# Side-chain swaps in a minibinder against a nucleoside 2-deoxyribosyltransferase-like protein

A proline at the start of a helix is the landmark of this site on the target, a nucleoside 2-deoxyribosyltransferase-like protein. Hydrophobic side chains follow it along the helix, while a second helix and several loops complete the surface. The binder is a 78-residue minibinder with three helices. All structures here are models, and the effects on binding are computed estimates that no experiment has tested.

Target sequence: MNKKLNNIQYIEAPAIYEVEVNDIPLFLAGGITNCPNWQKEFKSLLEKYVDDSNLVILNPRRENFPIGDPNEAFKQIKWEWEMFQKAKIISFWFSRGSLNPIVLFEYGKWLVQKEKPLFVGIDPQYSRKQDVEIQTRLERKDISLVYSLEALANEIKNYITKK

Starting binder sequence: GREELKLAREFALAMYKFAQGLLADAIASGAPEALIARARYFVQSAKDMYEALERILDEGDTSPETKQTVGQAFAAGQ

The predicted pose of the binder on its target:
């Protein structure tokens, strides 16, 4: 008998977040500008799949980014850096719609670091799909690539269930 | 603040170098013209961000246009 317990925290940029000892912070890496709001869909999937957990969703995508204030670009960079450090697990979704060079930059950084579990999904329409596949295969044979948000959420569920 | 803008400038420089690598790889691999054009766009966007931050930091530029360039270039990479 499955019982859904929704105690998932949701932290959106630029909100302040301090890690509690049992938290499982998950960073949602992936395209934002000119991309579908896959982060909203992924949040809903995680809420549906994950029961009785201390999951904390860290979402860098925010409405109404203040483009005319250069300090806001720095604040976003700093927030993302801090949340990547706080994250226990990182999910990458390579979304259709854009190249997203910041996401590729971040992926290269985290792909070579073995300390944090990485969960990687690729929209089949992502323009650099083959590049991500090749680099992952060369660097981290332990990562199983998935090709839907549902499969990606299921991998997060399986990780959390195992502890 | 001024120190935060200096760090954003360093980020822009790192992105510029990274974007140049993406462009070089796309050309070397014979990627479609649309992908090469998109990579060129990101190289130029990172360069624009860097130069706009230079104008703010070194020349005291306070124009809305220069400030807008920083935010637009950053958003384009997201």
């Amino acid at each position: 008998m499955n019982k859904k317990l929704n105690n998932i925290q949701y932290i959106e940029a630029p909100a302040i977040y301090e890690v509690e000892v049992n938290d499982i912070p998950l960073f949602l890496a992936g395209g934002i500008t000119n991309c579908p709001n896959w982060q909203k869909e992924f949040k809903s999937l995680l809420e549906k799949y994950v029961d009785d957990s201390n999951l904390v969703i860290l979402n860098p995508r925010r409405e109404n980014f203040p483009i005319g204030d250069p300090n806001e670009a720095f604040k976003q960079i700093k927030w993302e850096w801090e949340m990547f450090q706080k994250a226990k697990i990182i999910s990458f979704w390579f979304s259709r719609g854009s190249l997203n060079p910041i996401v590729l930059f971040e992926y290269g950084k985290w792909l070579v670091q073995k300390e944090k579990p990485l969960f990687v999904g690729i929209d089949p329409q992502y323009s650099r799909k083959q590049d991500v596949e090749i680099q992952t295969r060369l660097e981290r044979k332990d990562i199983s690539l998935v090709y839907s948000l549902e499969a990606l959420a299921n991998e997060i569920k399986n990780y959390i269930t195992k502890k | 603040g001024r120190e935060e803008l200096k760090l954003a400038r360093e980020f822009a420089l790192a992105m510029y170098k990274f974007a140049q690598g993406l462009l070089a790889d796309a050309i070397a691999s014979g990627a479609p013209e649309a992908l090469i054009a998109r990579a060129r766009y990101f190289v130029q966007s990172a360069k624009d961000m860097y130069e706009a931050l230079e104008r703010i930091l070194d020349e005291g530029d306070t124009s809305p246009e220069t400030k807008q360039t920083v935010g637009q270039a950053f958003a384009a990479g997201q």

Each mutant is made from the working design, meaning the best design so far, and is compared with it.

## Glycine 77 to alanine

What happens when a methyl group is added in binder helix 3 by changing glycine 77 to alanine?

Result: The swap is predicted to be tolerated, with affinity about unchanged. Ala77 keeps the backbone hydrogen bond to target Ile102 and also rests against that residue. Elsewhere, binder Ala14 gains contact with target Phe105, while binder Gly1 and Leu5 lose touch with target Asn71. These changes may cancel out. Gly77 stays.

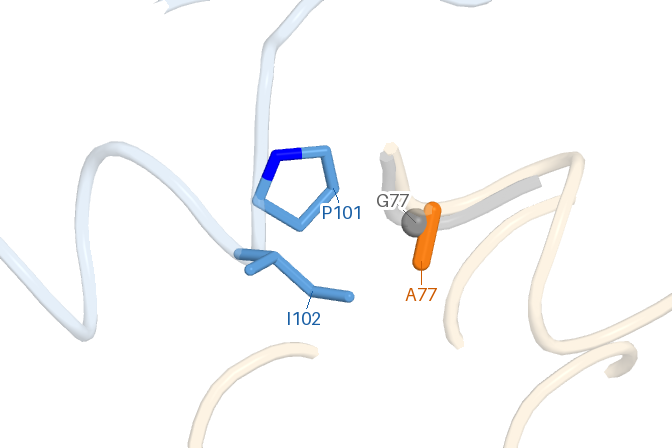
Glycine 77 to alanine, with the old residue in gray, the new side chain in orange and target Pro101 and Ile102 in blue. Throughout, dashed lines are the polar contacts of just the one model drawn; the text counts only contacts that most of the models share.

## Phenylalanine 11 to aspartate

How does the binder respond to changing phenylalanine 11 to aspartate in helix 1?

Result: Predicted affinity is lower. Phe11 lies against target Ile77 and Ile102, and the mutant cannot be placed reliably on the target. A short, charged side chain is probably a poor substitute for a ring between hydrophobic residues, where it would give up water without finding a polar partner. Phe11 is kept.

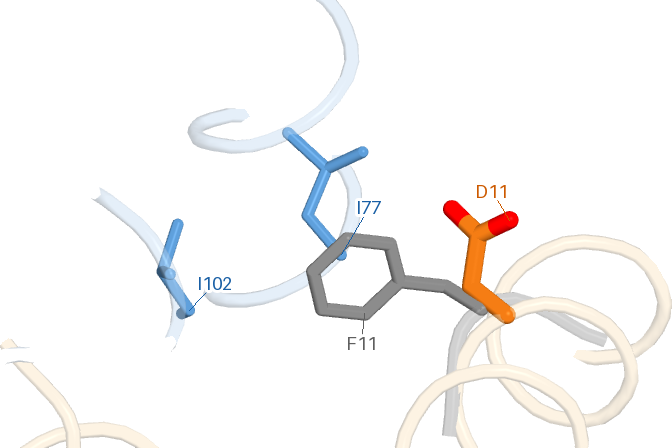
Phenylalanine 11 to aspartate, with the mutant laid onto the earlier design's pose beside target Ile77 and Ile102.

## Glutamate 4 to aspartate

Does it matter if an acidic side chain in binder helix 1 is shortened, from glutamate 4 to aspartate?

Result: Predicted affinity is about the same. Both side chains touch target Phe74 and carry the same charge, so the extra methylene of glutamate appears to add little. The working design retains Glu4.

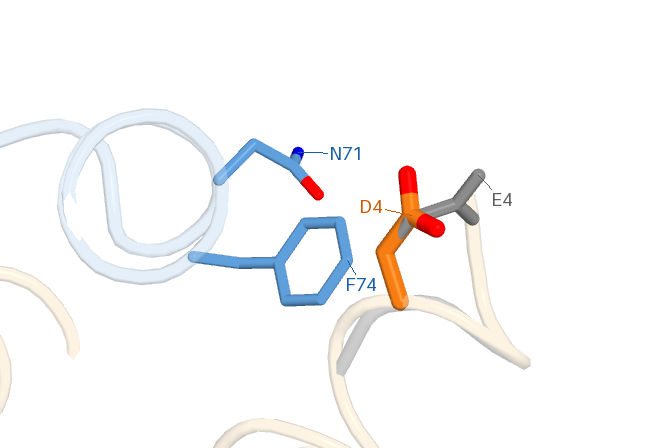
Glutamate 4 to aspartate, shown with target Asn71 and Phe74.

## Lysine 67 to alanine

What follows from trimming lysine 67 to alanine in binder helix 3?

Result: This mutant is predicted to be tolerated, without a clear gain. Alanine touches target Pro70 as lysine does, and binder Ala14 picks up contact with target Phe105. Neither the length nor the charge of lysine seems necessary, but the swap is not carried forward.

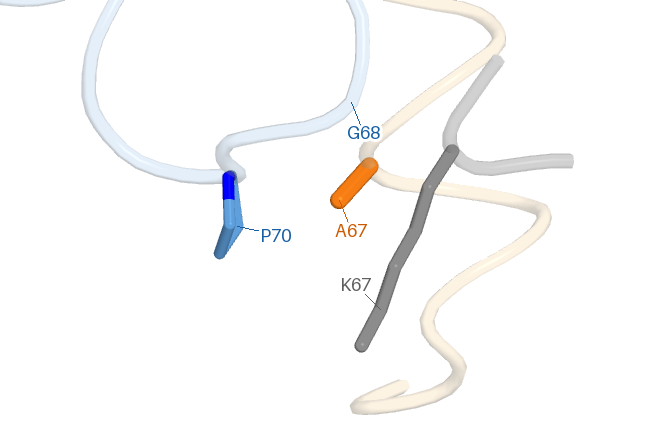
Lysine 67 to alanine, near target Gly68 and Pro70.

## Phenylalanine 74 to valine

What is the effect of changing the binder's phenylalanine 74 to valine in helix 3?

Result: The swap is predicted to be damaging. The ring nestles among target Phe65, Ala73, Gln76, Ile77 and Ile102, and with valine no dependable bound arrangement emerges. Valine is also hydrophobic, but it is probably too short to span this pocket, and its branching suits a helix less well. Binder Phe74 remains.

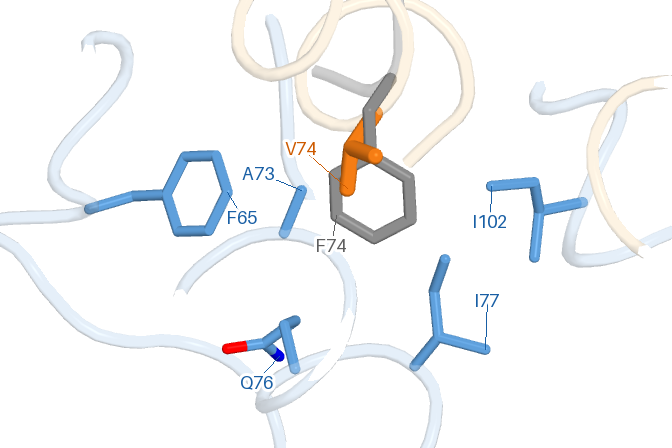
Binder phenylalanine 74 to valine, among target Phe65, Ala73, Gln76, Ile77 and Ile102.

## Arginine 38 to glutamate

How does a charge reversal in binder helix 2, arginine 38 to glutamate, turn out?

Result: Predicted affinity is higher. Arginine simply leans on target Leu99. Glutamate keeps that contact, adds contact with target Ser98, and forms hydrogen bonds to Ser98 and the Leu99 backbone. A carboxylate is a good hydrogen-bond acceptor, which may explain why it suits this loop. Glu38 joins the working design.

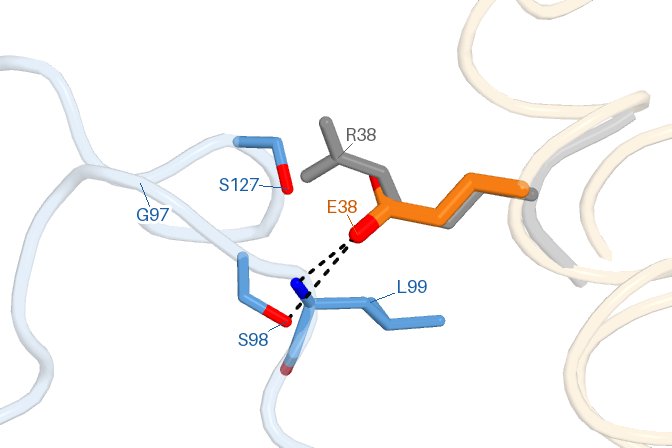
Arginine 38 to glutamate, beside target Gly97, Ser98, Leu99 and Ser127.

## Leucine 35 to phenylalanine

One turn earlier in binder helix 2, what does changing leucine 35 to phenylalanine do?

Result: It is predicted to be damaging. In the working design Leu35 touches target Ser127, whereas the ring meets target Leu99 and Arg128 instead. The larger side chain may fit awkwardly between these loops, though the contacts alone do not explain the loss. Leu35 stays.

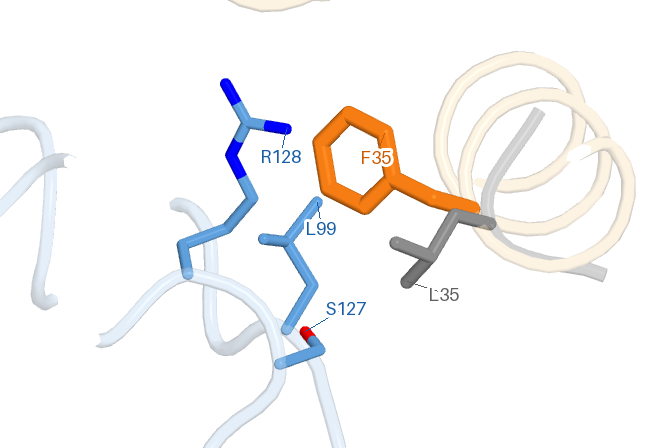
Leucine 35 to phenylalanine, with target Leu99, Ser127 and Arg128.

## Glutamine 78 to serine

At the binder's C-terminus, what comes of changing glutamine 78 to serine?

Result: The mutant has lower predicted affinity. Gln78 sits against target Ile32, pairs with its backbone and hydrogen-bonds to target Glu80. Serine keeps the Ile32 interactions and adds a backbone hydrogen bond with target Thr33, but loses the bond to Glu80, probably because it is too short. Binder Leu5 also loses contact with target Asn71, and binder Glu38 its hydrogen bond to target Ser98, so the cost may be spread out. Gln78 is retained.

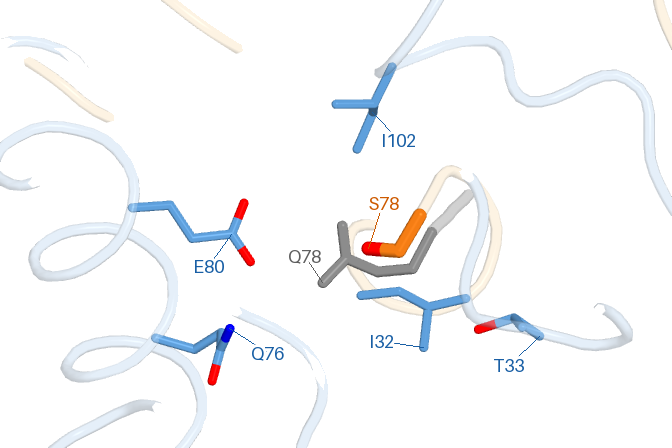
Glutamine 78 to serine, shown with target Ile32, Thr33, Gln76, Glu80 and Ile102.

## Lysine 67 to alanine, alongside Glu38

With binder Glu38 now present, how does lysine 67 to alanine fare?

Result: Predicted affinity is again essentially unchanged. Either side chain reaches target Pro70 from helix 3, supporting the inference that this contact does not need a positive charge. The working design keeps Lys67.

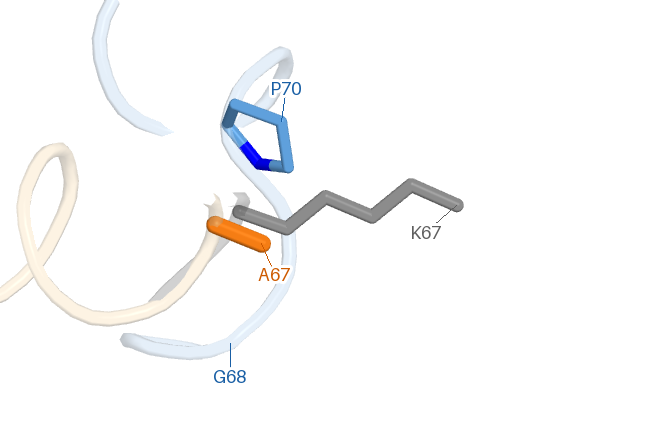
Lysine 67 to alanine, beside target Gly68 and Pro70.

## Glutamine 78 to phenylalanine

What if the binder ends in an aromatic ring, through a swap of glutamine 78 to phenylalanine?

Result: The change is predicted to be damaging. Phe78 preserves the interactions with target Ile32, lies against target Gln76, Glu80 and Ile102, and makes a backbone hydrogen bond to target Asn100. Its ring, however, cannot replace the hydrogen bond to Glu80. Serine loses that same bond, which suggests it is worth more than the added packing. Gln78 stays.

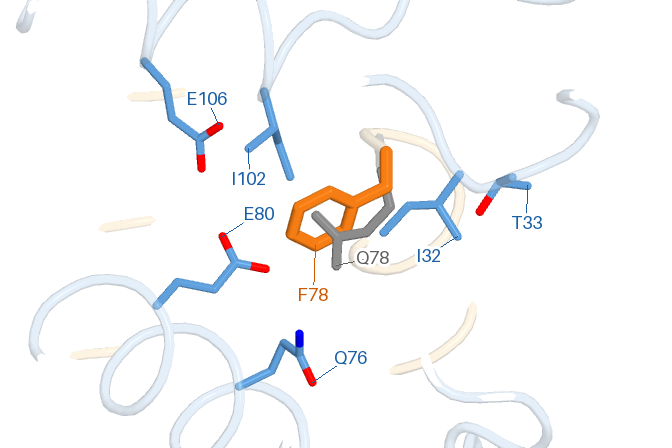
Glutamine 78 to phenylalanine, among target Ile32, Thr33, Gln76, Glu80, Ile102 and Glu106.

## Isoleucine 56 to valine

What is the effect of removing one carbon in binder helix 2, by changing isoleucine 56 to valine?

Result: Predicted affinity is far lower. Ile56 rests on target Pro70, and the mutant's position on the target is uncertain. Valine may fall short of the proline or support the binder's own fold less well, but this contact hardly accounts for so large a drop. Ile56 is kept.

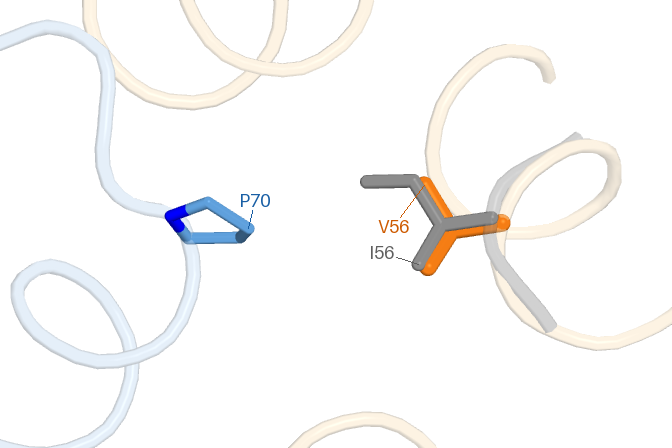
Isoleucine 56 to valine, next to target Pro70.

## Glutamate 38 to phenylalanine

How does binder helix 2 respond to changing glutamate 38 to phenylalanine?

Result: This swap is predicted to be damaging. The ring still touches target Leu99 but gives up the hydrogen bonds to that residue's backbone and to target Ser98. Binder Ile56 also loses contact with target Pro70. Phenylalanine and arginine both offer only packing here and both trail glutamate, so the loop appears to prefer an acceptor. Glu38 remains.

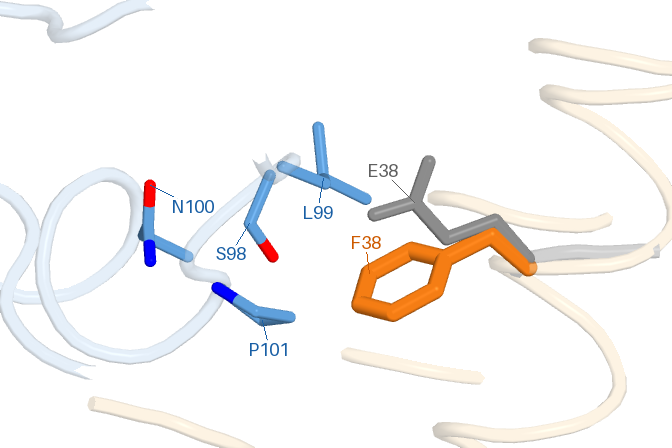
Glutamate 38 to phenylalanine, with target Ser98, Leu99, Asn100 and Pro101.

## Alanine 19 to threonine

What happens in binder helix 1 on changing alanine 19 to threonine?

Result: The swap is predicted to be strongly advantageous. Ala19 has no consistent contact with the target, while the larger threonine reaches target Pro101. It may fill a gap beside the proline ring, although that contact may not explain the whole gain. The improvement comes even though binder Glu38 loses its hydrogen bond to target Ser98. Thr19 is carried forward with Glu38.

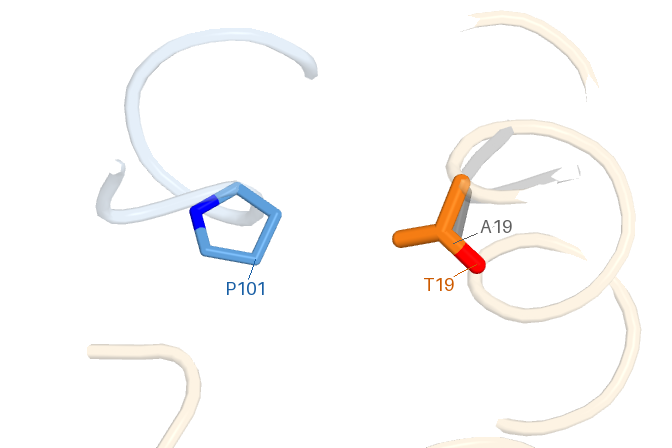
Alanine 19 to threonine, beside target Pro101.

## Isoleucine 56 to arginine

What does a long, charged side chain bring to binder helix 2 in the swap of isoleucine 56 to arginine?

Result: It is predicted to be severely damaging. Whereas isoleucine sits against target Pro70, this mutant yields no trustworthy model of the complex. A proline ring offers nothing to balance a charge. Since the smaller, nonpolar valine also fares very poorly, shape probably matters here as well as hydrophobicity. Ile56 stays.

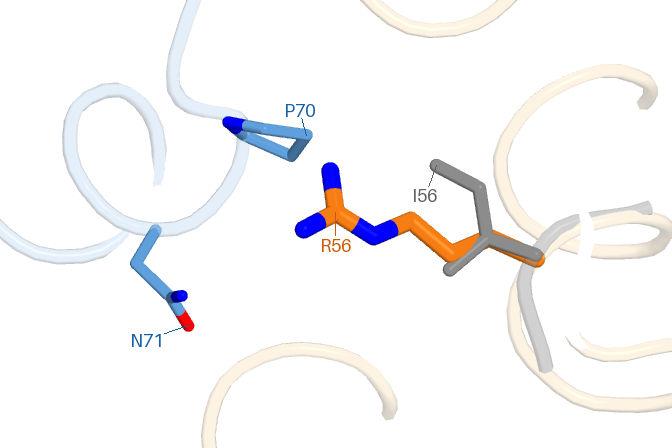
Isoleucine 56 to arginine, with the mutant laid onto the earlier design's pose near target Pro70 and Asn71.

## Alanine 46 to phenylalanine

In the middle of binder helix 2, what follows from enlarging alanine 46 to phenylalanine?

Result: The mutant's predicted affinity is higher. Alanine makes no lasting contact with the target, but the ring reaches target Pro101 and Ile102. Covering this hydrophobic patch probably outweighs what is lost, namely the contact of binder Thr19 with target Pro101 and the backbone hydrogen bond from binder Gln78 to target Asn100. Phe46 enters the working design.

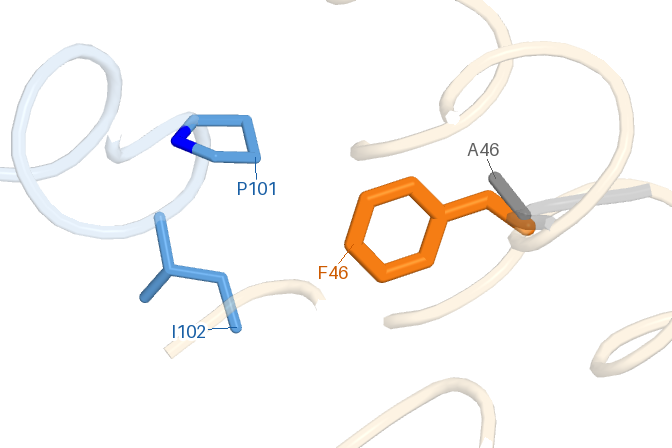
Alanine 46 to phenylalanine, with target Pro101 and Ile102.

## Alanine 76 to aspartate

How does a negative charge near the end of binder helix 3 fare, in alanine 76 to aspartate?

Result: It is predicted to be tolerated, leaving affinity about level. Alanine only grazes target Thr33, and aspartate brushes Thr33 and target Ser98 just as lightly, while binder Gln72 loses contact with target Ile67. The charge probably stays exposed to water, where it matters little. Ala76 is retained.

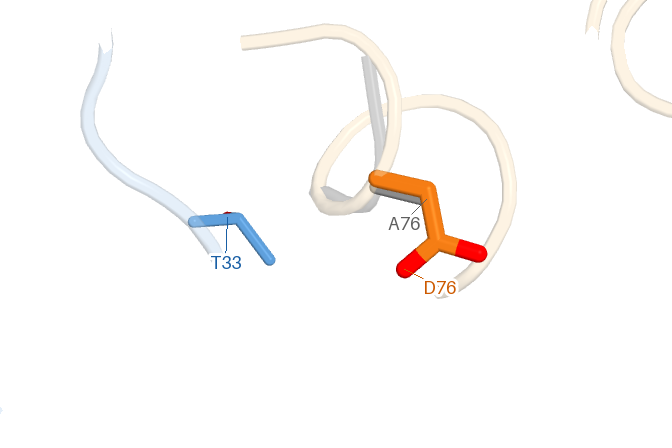
Alanine 76 to aspartate, near target Thr33.

## The resulting design

The best design overall combines arginine 38 to glutamate, alanine 19 to threonine and alanine 46 to phenylalanine. Its predicted affinity is far higher than that of the start, and its interface is modeled with confidence.

Final binder sequence: GREELKLAREFALAMYKFTQGLLADAIASGAPEALIAEARYFVQSFKDMYEALERILDEGDTSPETKQTVGQAFAAGQ

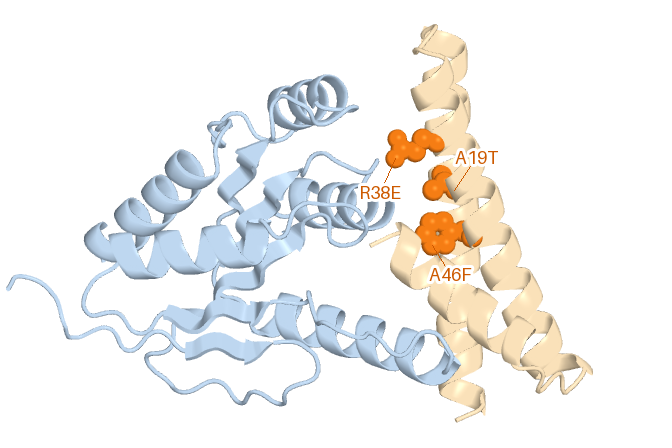
The whole final complex, with the target in pale blue, the binder in pale orange and the side chains that differ from the start as orange spheres.

## What this target wants from a binder

The predictions favor broad hydrophobic cover over target Pro101, Ile102 and their neighbors, supplied by binder Phe11, Met15, Phe18, Phe42, Phe46 and Phe74. Rings are preferred to the smaller alternatives tried at binder positions 11, 46 and 74, while the case for the others rests on modeled contacts alone. Threonine is favored over alanine at binder position 19, although its contact with target Pro101 does not persist once Phe46 is present. Against target Pro70, binder position 56 strongly favors isoleucine.

Around this core, the models favor well-placed polar groups: binder Glu38 to accept a hydrogen bond from the backbone of target Leu99, and binder Gln78 to reach target Glu80. Binder positions 4, 67, 76 and 77 accept the swaps tried with little predicted effect.

In the binder, the predictions argue against aspartate at 11, valine at 74, and either valine or arginine at 56. They also disfavor arginine at 38, serine at 78, and phenylalanine at 35, 38 or 78. Added bulk is expected to help where it covers the central hydrophobic patch, and to hurt where it displaces a side chain's hydrogen bond.